# Side-chain requirements at a nanobody interface with a VapB-type antitoxin

## The starting interface

The starting design is a nanobody (VHH) that sits against helices and adjoining loops of a VapB-type antitoxin from Thermoprotei, using all three complementarity-determining regions (CDRs) and part of its framework.

Target sequence, possibly a single domain of the protein: MEPIKIKLSTGREVEINDDTVKILNKYVRTQMTLEELAKELGLNGWEEAYDLIKQVPAWIMWYPETIYKRS

Starting binder sequence: QVQLQESGGGVVGPGGSLRLACAFSGRVSSIFSVAWFRQTPGEERDFVAAISWSDGSTSYGDFVEGRFTITRDNAKNTVNLQMNFLKPEDTADYYCAARVFDSDGRLSSYWGQGTQVTVSS

The predicted pose of the binder on its target:
């Protein structure tokens, strides 16, 4: 997967790679909070996590559509 | 809490068109994203299409091949799936789903009851 880079309003850049996608999938499939998501992604607080998920392309937030395509 | 109601399913011949609608009621202001899935008996649900509330971006499963279009109607609190050039392989129960953002930052999922689409040869 080619990485996507997202710049947060705080100036932090986040690379969307295979590891990040796994954590985002965990967030959307479980009862993870934004605070827990921020911790797993190494972000500063829930506010950065919220900023990130607003910029992530829609298909990533409904992942695992890529896995479904292969099956 | 959000309630979803699908409509628009039915029987069509190959190459035909159907337009599905997913109507929301309840606390709709917290919707983060809406998607359509489909399911055939004995199989897992397959991703069809999604639309994001934040920027209106859309995505589609590979099998869609440009034939379906997901749209959002804010005034009617609906999301529609326009399905063109239907094939027998598109025969399935179609479900809409909403992910709703709560105050703790969790995403809760709500599902409709499904609407049957049958494409007969």
């Amino acid at each position: 997967m080619e990485p996507i880079k997202i710049k947060l309003s705080t100036g932090r850049e986040v690379e969307i790679n295979d590891d990040t996608v796994k954590i985002l999938n965990k967030y959307v499939r479980t009862q993870m909070t934004l605070e827990e998501l921020a911790k797993e992604l190494g972000l500063n607080g829930w506010e950065e996590a919220y900023d990130l998920i607003k910029q992530v392309p829609a298909w990533i937030m409904w992942y695992p559509e890529t896995i479904y395509k292969r099956s | 809490q959000v309630q979803l109601q699908e409509s628009g399913g039915g029987v069509v011949g190959p190459g035909g068109s159907l337009r599905l609608a997913c109507a929301f009621s309840g606390r709709v202001s917290s919707i983060f994203s809406v998607a359509w899935f489909r399911q055939t008996p004995g199989e897992e649900r397959d991703f069809v299409a999604a639309i994001s509330w934040s920027d209106g971006s859309t995505s589609y499963g590979d099998f869609v091949e440009g034939r379906f279009t997901i749209t959002r109607d804010n005034a009617k609190n609906t999301v529609n799936l326009q399905m063109n050039f239907l094939k027998p392989e598109d025969t399935a129960d179609y479900y809409c789903a909403a992910r709703v953002f709560d105050s703790d930052g969790r995403l809760s999922s709500y599902w409709g009851q499904g609407t049957q689409v049958t494409v007969s040869s």

Residues are numbered sequentially along each chain, without an antibody numbering scheme. All structures and outcomes here come from computational prediction and assessment of the interface, not from measurement.

The binder gathers S33, A35, F37, F47, A50, A97 and R99 around the indole ring of target W62. Nearby, binder F32 lies against target I53 and M61, while CDR2 meets target K54 and W59. CDR3 extends the interface through F101, which rests on target L34, Y50 and I53, and through G105, R106 and L107, which follow the target from Y27 to L34. Each trial modifies the running best, initially this design, and its mutations are kept only if the prediction improves.

## The surroundings of target W62 and A58

Trial 1 introduces S109R in CDR3, which, according to the structural model, decreases binding to the target. The serine has no stable target contact, and the arginine variant cannot be placed on the target with confidence. The contacts therefore leave the loss unexplained, and S109 stays.

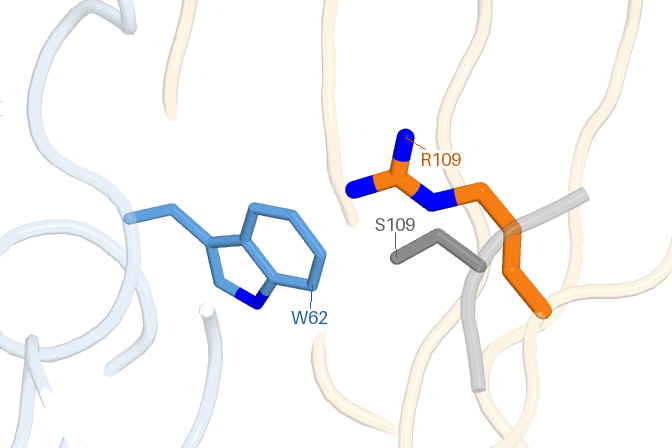
S109R beside target W62, with the old side chain in gray, the new one in orange and the target in blue. Dashes in these pictures mark polar contacts in a single prediction; only those that persist from model to model count as bonds in the text.

In trial 2, the CDR1 variant S33I is compared with the running best, and its predicted binding is worse. Binder S33 both lies against target W62 and hydrogen-bonds to it, whereas the variant has no reliable bound arrangement. Isoleucine lacks the hydroxyl and adds branched bulk, either of which could disturb the fit around the indole.

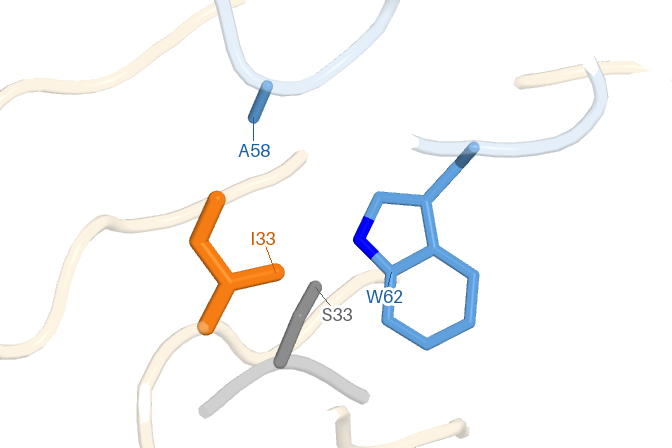
S33I shown with target A58 and W62.

Carrying S52F in trial 3, the nanobody is predicted to be a much weaker binder than the running best. This CDR2 serine only grazes target A58, so there is little direct contact to lose. The variant yields no trustworthy placement, although a rigid aromatic ring may be hard to accommodate here. The starting design remains the running best.

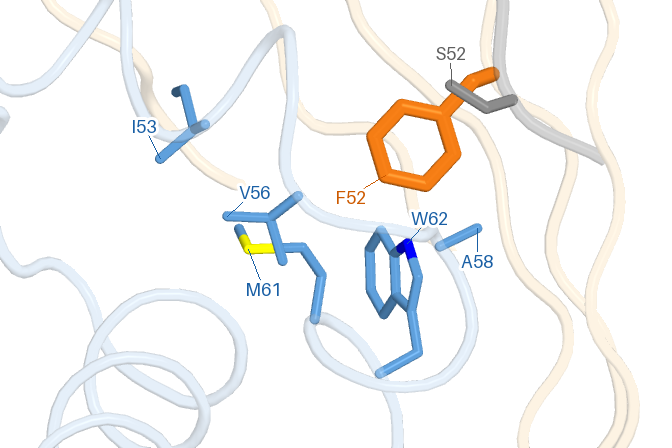
S52F among target I53, V56, A58, M61 and W62.

As far as modelled binding goes, S57D in trial 4 is beneficial. Where the CDR2 serine scarcely reaches target A58, aspartate forms a hydrogen bond to its backbone. A carboxylate is a good acceptor for an exposed backbone NH and plausibly anchors this edge of the interface. Binder F47 also gains packing against target W59, and binder S54 against target K54, although the main-chain bond between binder G105 and target L34 is lost. S57D is carried forward.

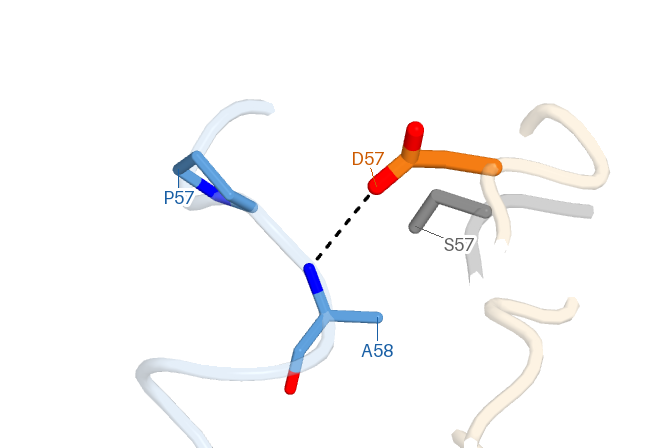
S57D next to target P57 and A58.

## CDR3 and its CDR1 neighbours

Trial 5 combines F32I+R99W+S109F, and the predicted consequence is greatly weakened binding. Beforehand, binder F32 covers target I53 and M61, and binder S109 brushes target V28. Binder R99 lies along target V28 and W62, hydrogen-bonds to the M61 backbone and forms a salt bridge with target E65. The triple variant has no dependable pose. It removes a ring and a positive charge while adding bulk to CDR3, but no single mutation can be blamed, and none is kept.

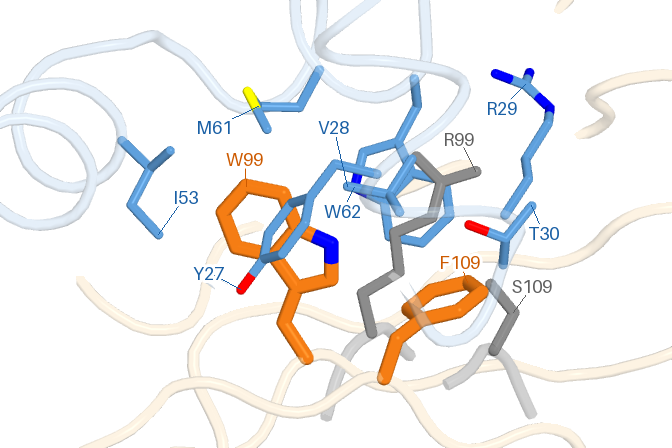
R99W and S109F with target residues including Y27, V28, M61 and W62.

In trial 6, the structural model indicates that F101M increases binding to the target. In the running best, this CDR3 phenylalanine contacts target Y50 and I53, and methionine keeps only Y50. However, binder D104 now settles against target T33 and makes a main-chain hydrogen bond with target L34. The gain may thus be indirect, with a flexible hydrophobic side chain letting the loop sit more favorably. F101M joins S57D in the running best.

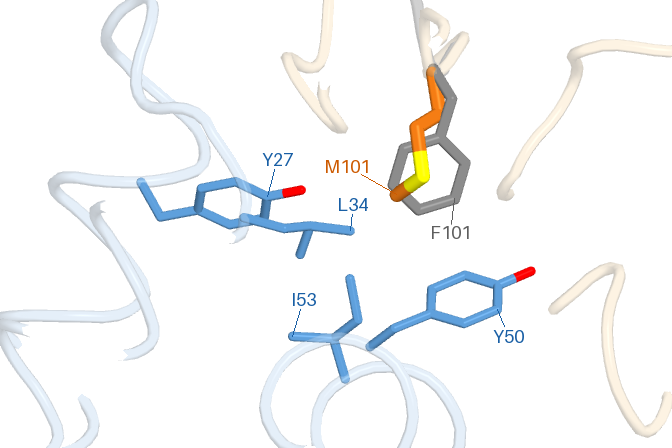
F101M among target Y27, L34, Y50 and I53.

The R99V variant of trial 7 is assessed against this design, and its computed binding is far worse. Valine still touches target W62, but loses the arginine's packing against target V28 and its hydrogen bond to the backbone of target M61. A short, β-branched side chain probably cannot reach far enough across this part of the site. The mutation is discarded.

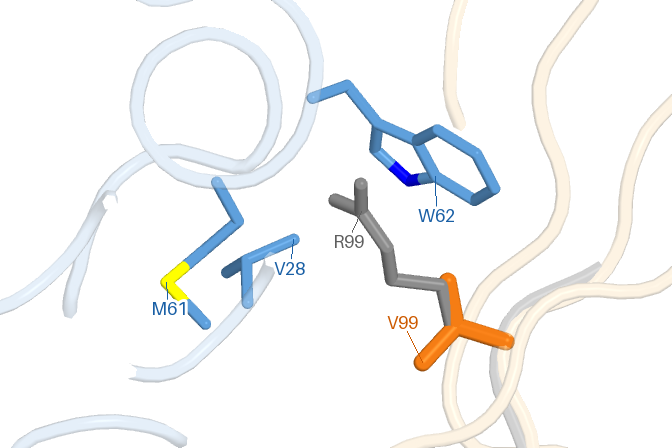
R99V facing target V28, M61 and W62.

With G105A+R106S+L107I in trial 8, the nanobody is expected to bind much more weakly than the running best. In the unmodified CDR3 segment, the G105 backbone hydrogen-bonds to target Y27, and L107 rests on target Y27 and V28. Binder R106 bonds to the backbone of target Q31 and lies across Q31 and T33. No confident complex emerges for the variant. Restricting the glycine, shortening the arginine or moving the leucine's branch point could each spoil the fit, and all three original residues stay.

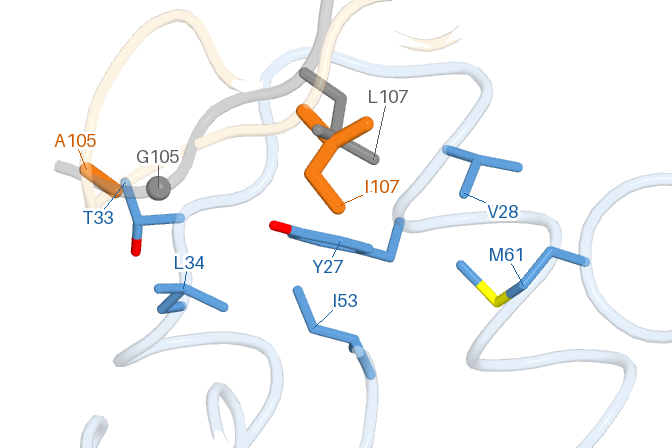
L107I and G105A with target residues including Y27, V28, T33 and L34.

For predicted binding, V34A+R99L+D104E in trial 9 is beneficial. Binder position 34, in CDR1, only skims target W62 as either valine or alanine. Binder E104 preserves the aspartate's contact with target T33 and its main-chain bond to target L34. The visible change is at binder position 99, where leucine gives up target V28 and the hydrogen bond but packs against both target M61 and W62. The contrast with valine suggests that reaching M61 matters and that nonpolar contact can serve, although leucine's contribution is not isolated. All three mutations are carried forward.

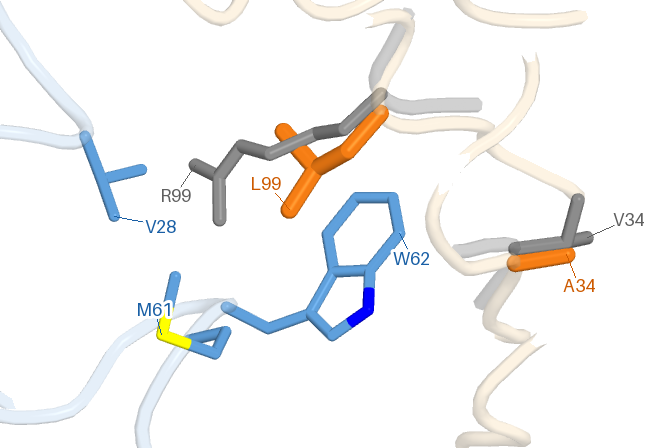
R99L and V34A near target V28, M61 and W62.

## The target surface from I53 to W62

Trial 10 places S59L in CDR2, and the modelled consequence is sharply weakened binding. Both side chains lie against target W59, but only serine can hydrogen-bond to its backbone. The variant also loses the bond from binder D57 to target A58 and the contact of binder F32 with target M61. The small hydroxyl appears to help hold CDR2 in register, and S59 is retained.

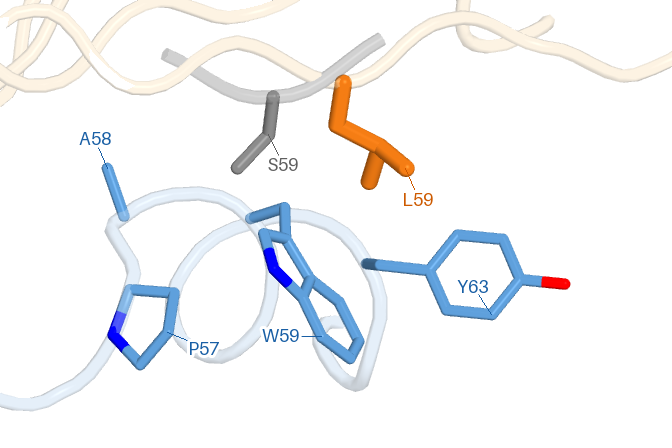
S59L beside target P57, A58, W59 and Y63.

According to the structural model, F32S in trial 11 greatly decreases binding to the target. The CDR1 phenylalanine spans target I53, K54 and M61, whereas the serine variant cannot be reliably positioned. A small polar group is presumably a poor substitute for a ring covering this largely nonpolar patch. The running best is unchanged.

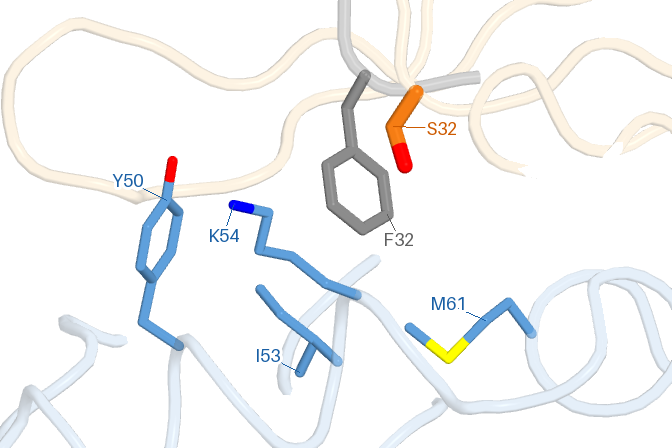
F32S with target Y50, I53, K54 and M61.

In trial 12, the F32A variant is weighed against the running best, and its predicted binding is far worse. Alanine keeps no steady hold on the target, so the packing against target I53, K54 and M61 disappears. Since a small nonpolar residue fares poorly too, the likely problem in both variants is the missing ring surface. F32 stays.

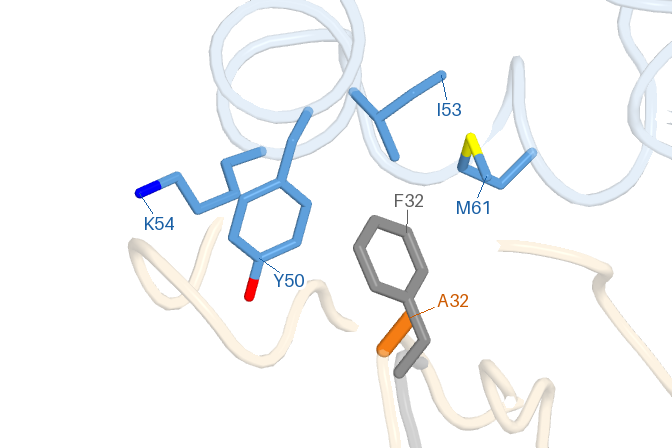
F32A opposite target Y50, I53, K54 and M61.

Carrying A97S at the base of CDR3, the binder of trial 13 is predicted to be much weaker than the running best. Serine touches target W62 as alanine does, but the binder shifts on the target. Binder F32 trades target M61 for Y50, and binder L107 gains contact with target L34 and a backbone hydrogen bond to target Y27. Meanwhile, binder S33 and S54 lose their packing against target W62 and K54, respectively. A hydroxyl may be unwelcome in the nonpolar lining around the indole, and the mutation is dropped.

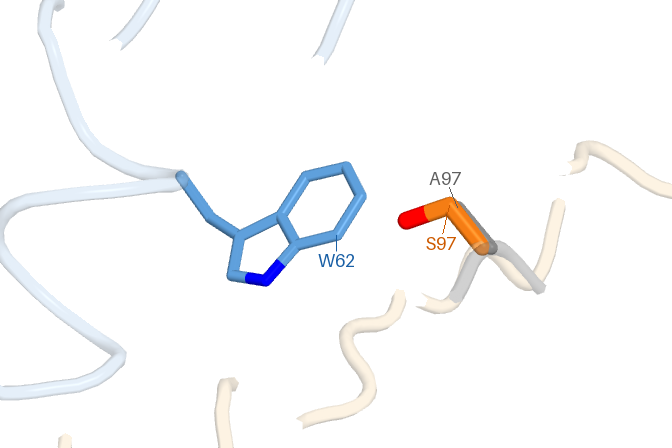
A97S beside target W62, with the old binder laid onto the new pose.

In terms of computed binding, A97V in trial 14 is detrimental. Valine maintains contact with target W62, but binder L99 moves from target M61 to target V28. Binder F32 also loses target M61, and binder A50 loses target A58. The extra methyl groups seem to displace neighbouring contacts. The penalty is milder than with serine, suggesting that this position tolerates added bulk better than polarity, but alanine is kept.

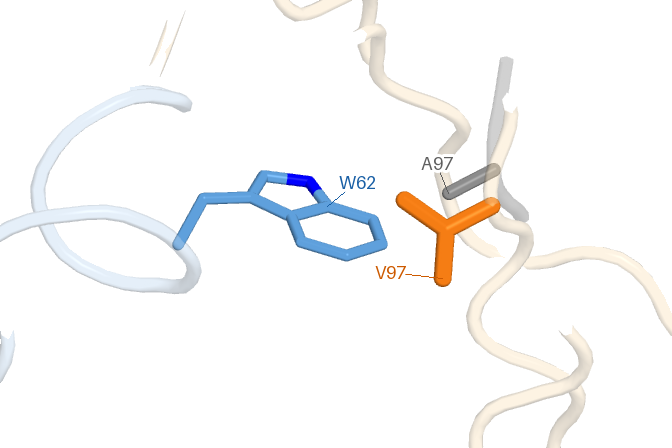
A97V next to target W62.

## The CDR3 edge and the flanking loops

The expected consequence of L107A, in trial 15, is weakened binding. Alanine still meets target Y27 and V28, yet binder F32 loses target K54 and M61, and binder E104 no longer rests on target T33. The larger leucine may brace CDR3 and thereby support contacts some distance away. L107 is retained.

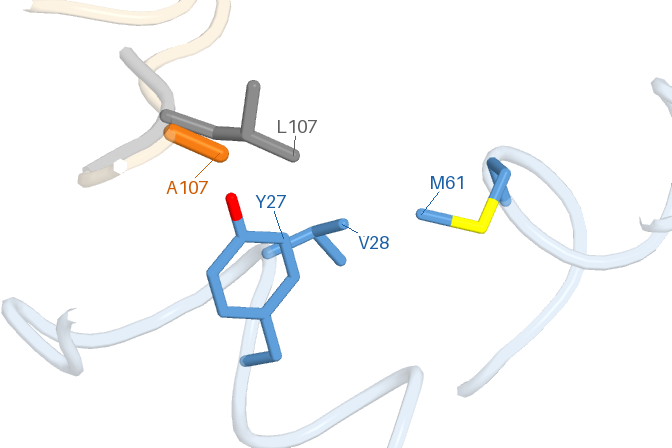
L107A with target Y27, V28 and M61.

In trial 16, the model predicts that G105W strongly decreases binding to the target. Tryptophan preserves the backbone hydrogen bond to target Y27 and adds packing against target L34, W46 and Y50. Its binder neighbour E104, however, loses both the contact with target T33 and the main-chain bond to target L34. The added hydrophobic surface apparently cannot compensate for unseating the loop, so glycine stays.

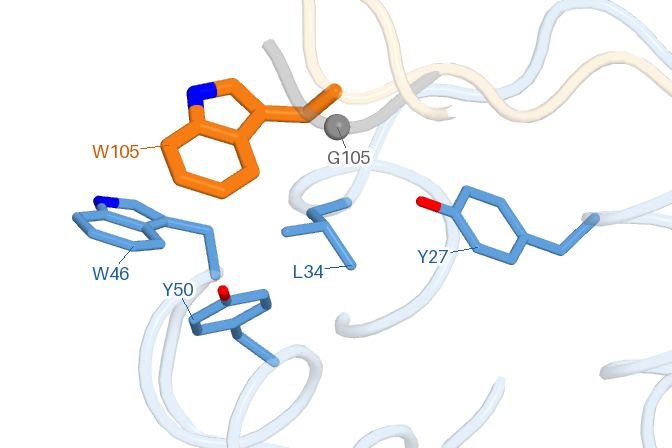
G105W among target Y27, L34, W46 and Y50.

Trial 17 sets the binder variant V28T+S52R+S109R against the running best, and its predicted binding is about equivalent. Binder position 28, in CDR1, has no persistent target contact before or after. Binder S52 only grazes target K54 and A58, whereas R52 hydrogen-bonds to the backbones of target K54 and V56 and lies against K54 and Q55. Binder R109 newly reaches target W62, while binder S54 loses its packing against target K54. The new contacts bring no net gain, perhaps because immobilizing and desolvating arginines is costly. Since S109R alone is unfavorable in the starting design, opposing effects may also cancel. The running best stands.

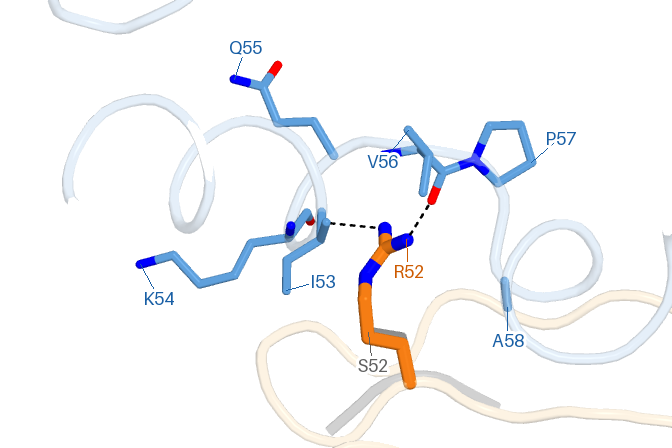
S52R alongside the target stretch from I53 to A58.

Bearing F32I+S52R+M101F in trial 18, the nanobody is predicted to bind far more weakly than the running best. Binder I32 barely reaches target I53, where phenylalanine covers I53, K54 and M61. Binder R52 replaces the serine's glancing contacts with a hydrogen bond to the backbone of target Q55, and binder F101 touches target L34 as well as Y50. Elsewhere, binder S33 and S54 lose their packing against target W62 and K54, and binder D57 loses its bond to target A58. Removal of the F32 ring is a plausible cause, given the serine and alanine variants, but this trial also reverses the favorable F101M. None of the mutations is kept.

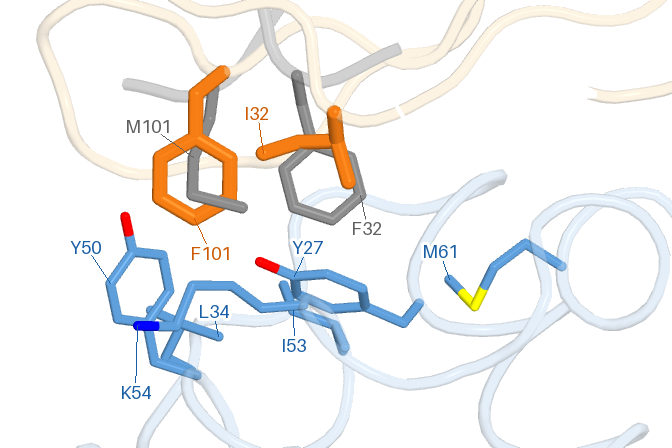
M101F and F32I with target Y27, L34, Y50, I53, K54 and M61.

## The interface as a whole

The best design overall is that of trial 9, which carries V34A+S57D+R99L+F101M+D104E. Its predicted binding is far better than that of the starting design, and its interface is modelled with moderate confidence.

Final binder sequence: QVQLQESGGGVVGPGGSLRLACAFSGRVSSIFSAAWFRQTPGEERDFVAAISWSDGDTSYGDFVEGRFTITRDNAKNTVNLQMNFLKPEDTADYYCAALVMDSEGRLSSYWGQGTQVTVSS

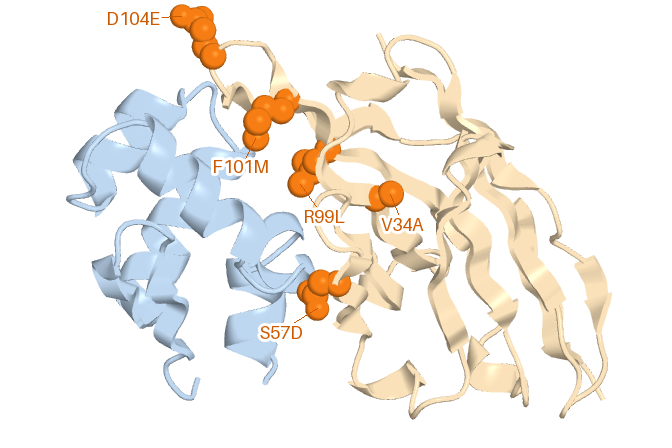
The whole final complex, with the target in pale blue, the binder in pale orange and the side chains that differ from the start as orange spheres.

The predictions favor a close-fitting pocket for target W62, lined by small binder residues (S33, A35, A50 and A97) together with F37 and L99. Beside it, they favor an aromatic ring at binder position 32 to cover target I53, K54 and M61, and a side chain at position 99 long enough to reach M61. In CDR2, the preferred design uses the short polar groups of S54, D57 and S59 to hydrogen-bond to the target backbone. In CDR3, it places a flexible methionine at 101 against target Y50, while E104, G105, R106 and L107 fit the target from Y27 to L34 through backbone hydrogen bonds and side-chain packing.

The same predictions argue against shrinking binder F32 or L107, placing valine at 99, adding bulk or polarity at 97, replacing S33 or S59 with larger hydrophobic residues, and introducing large rings at 52 or 105. Against this target, a new contact is not expected to help by itself, and each should be weighed against what it displaces elsewhere in the interface.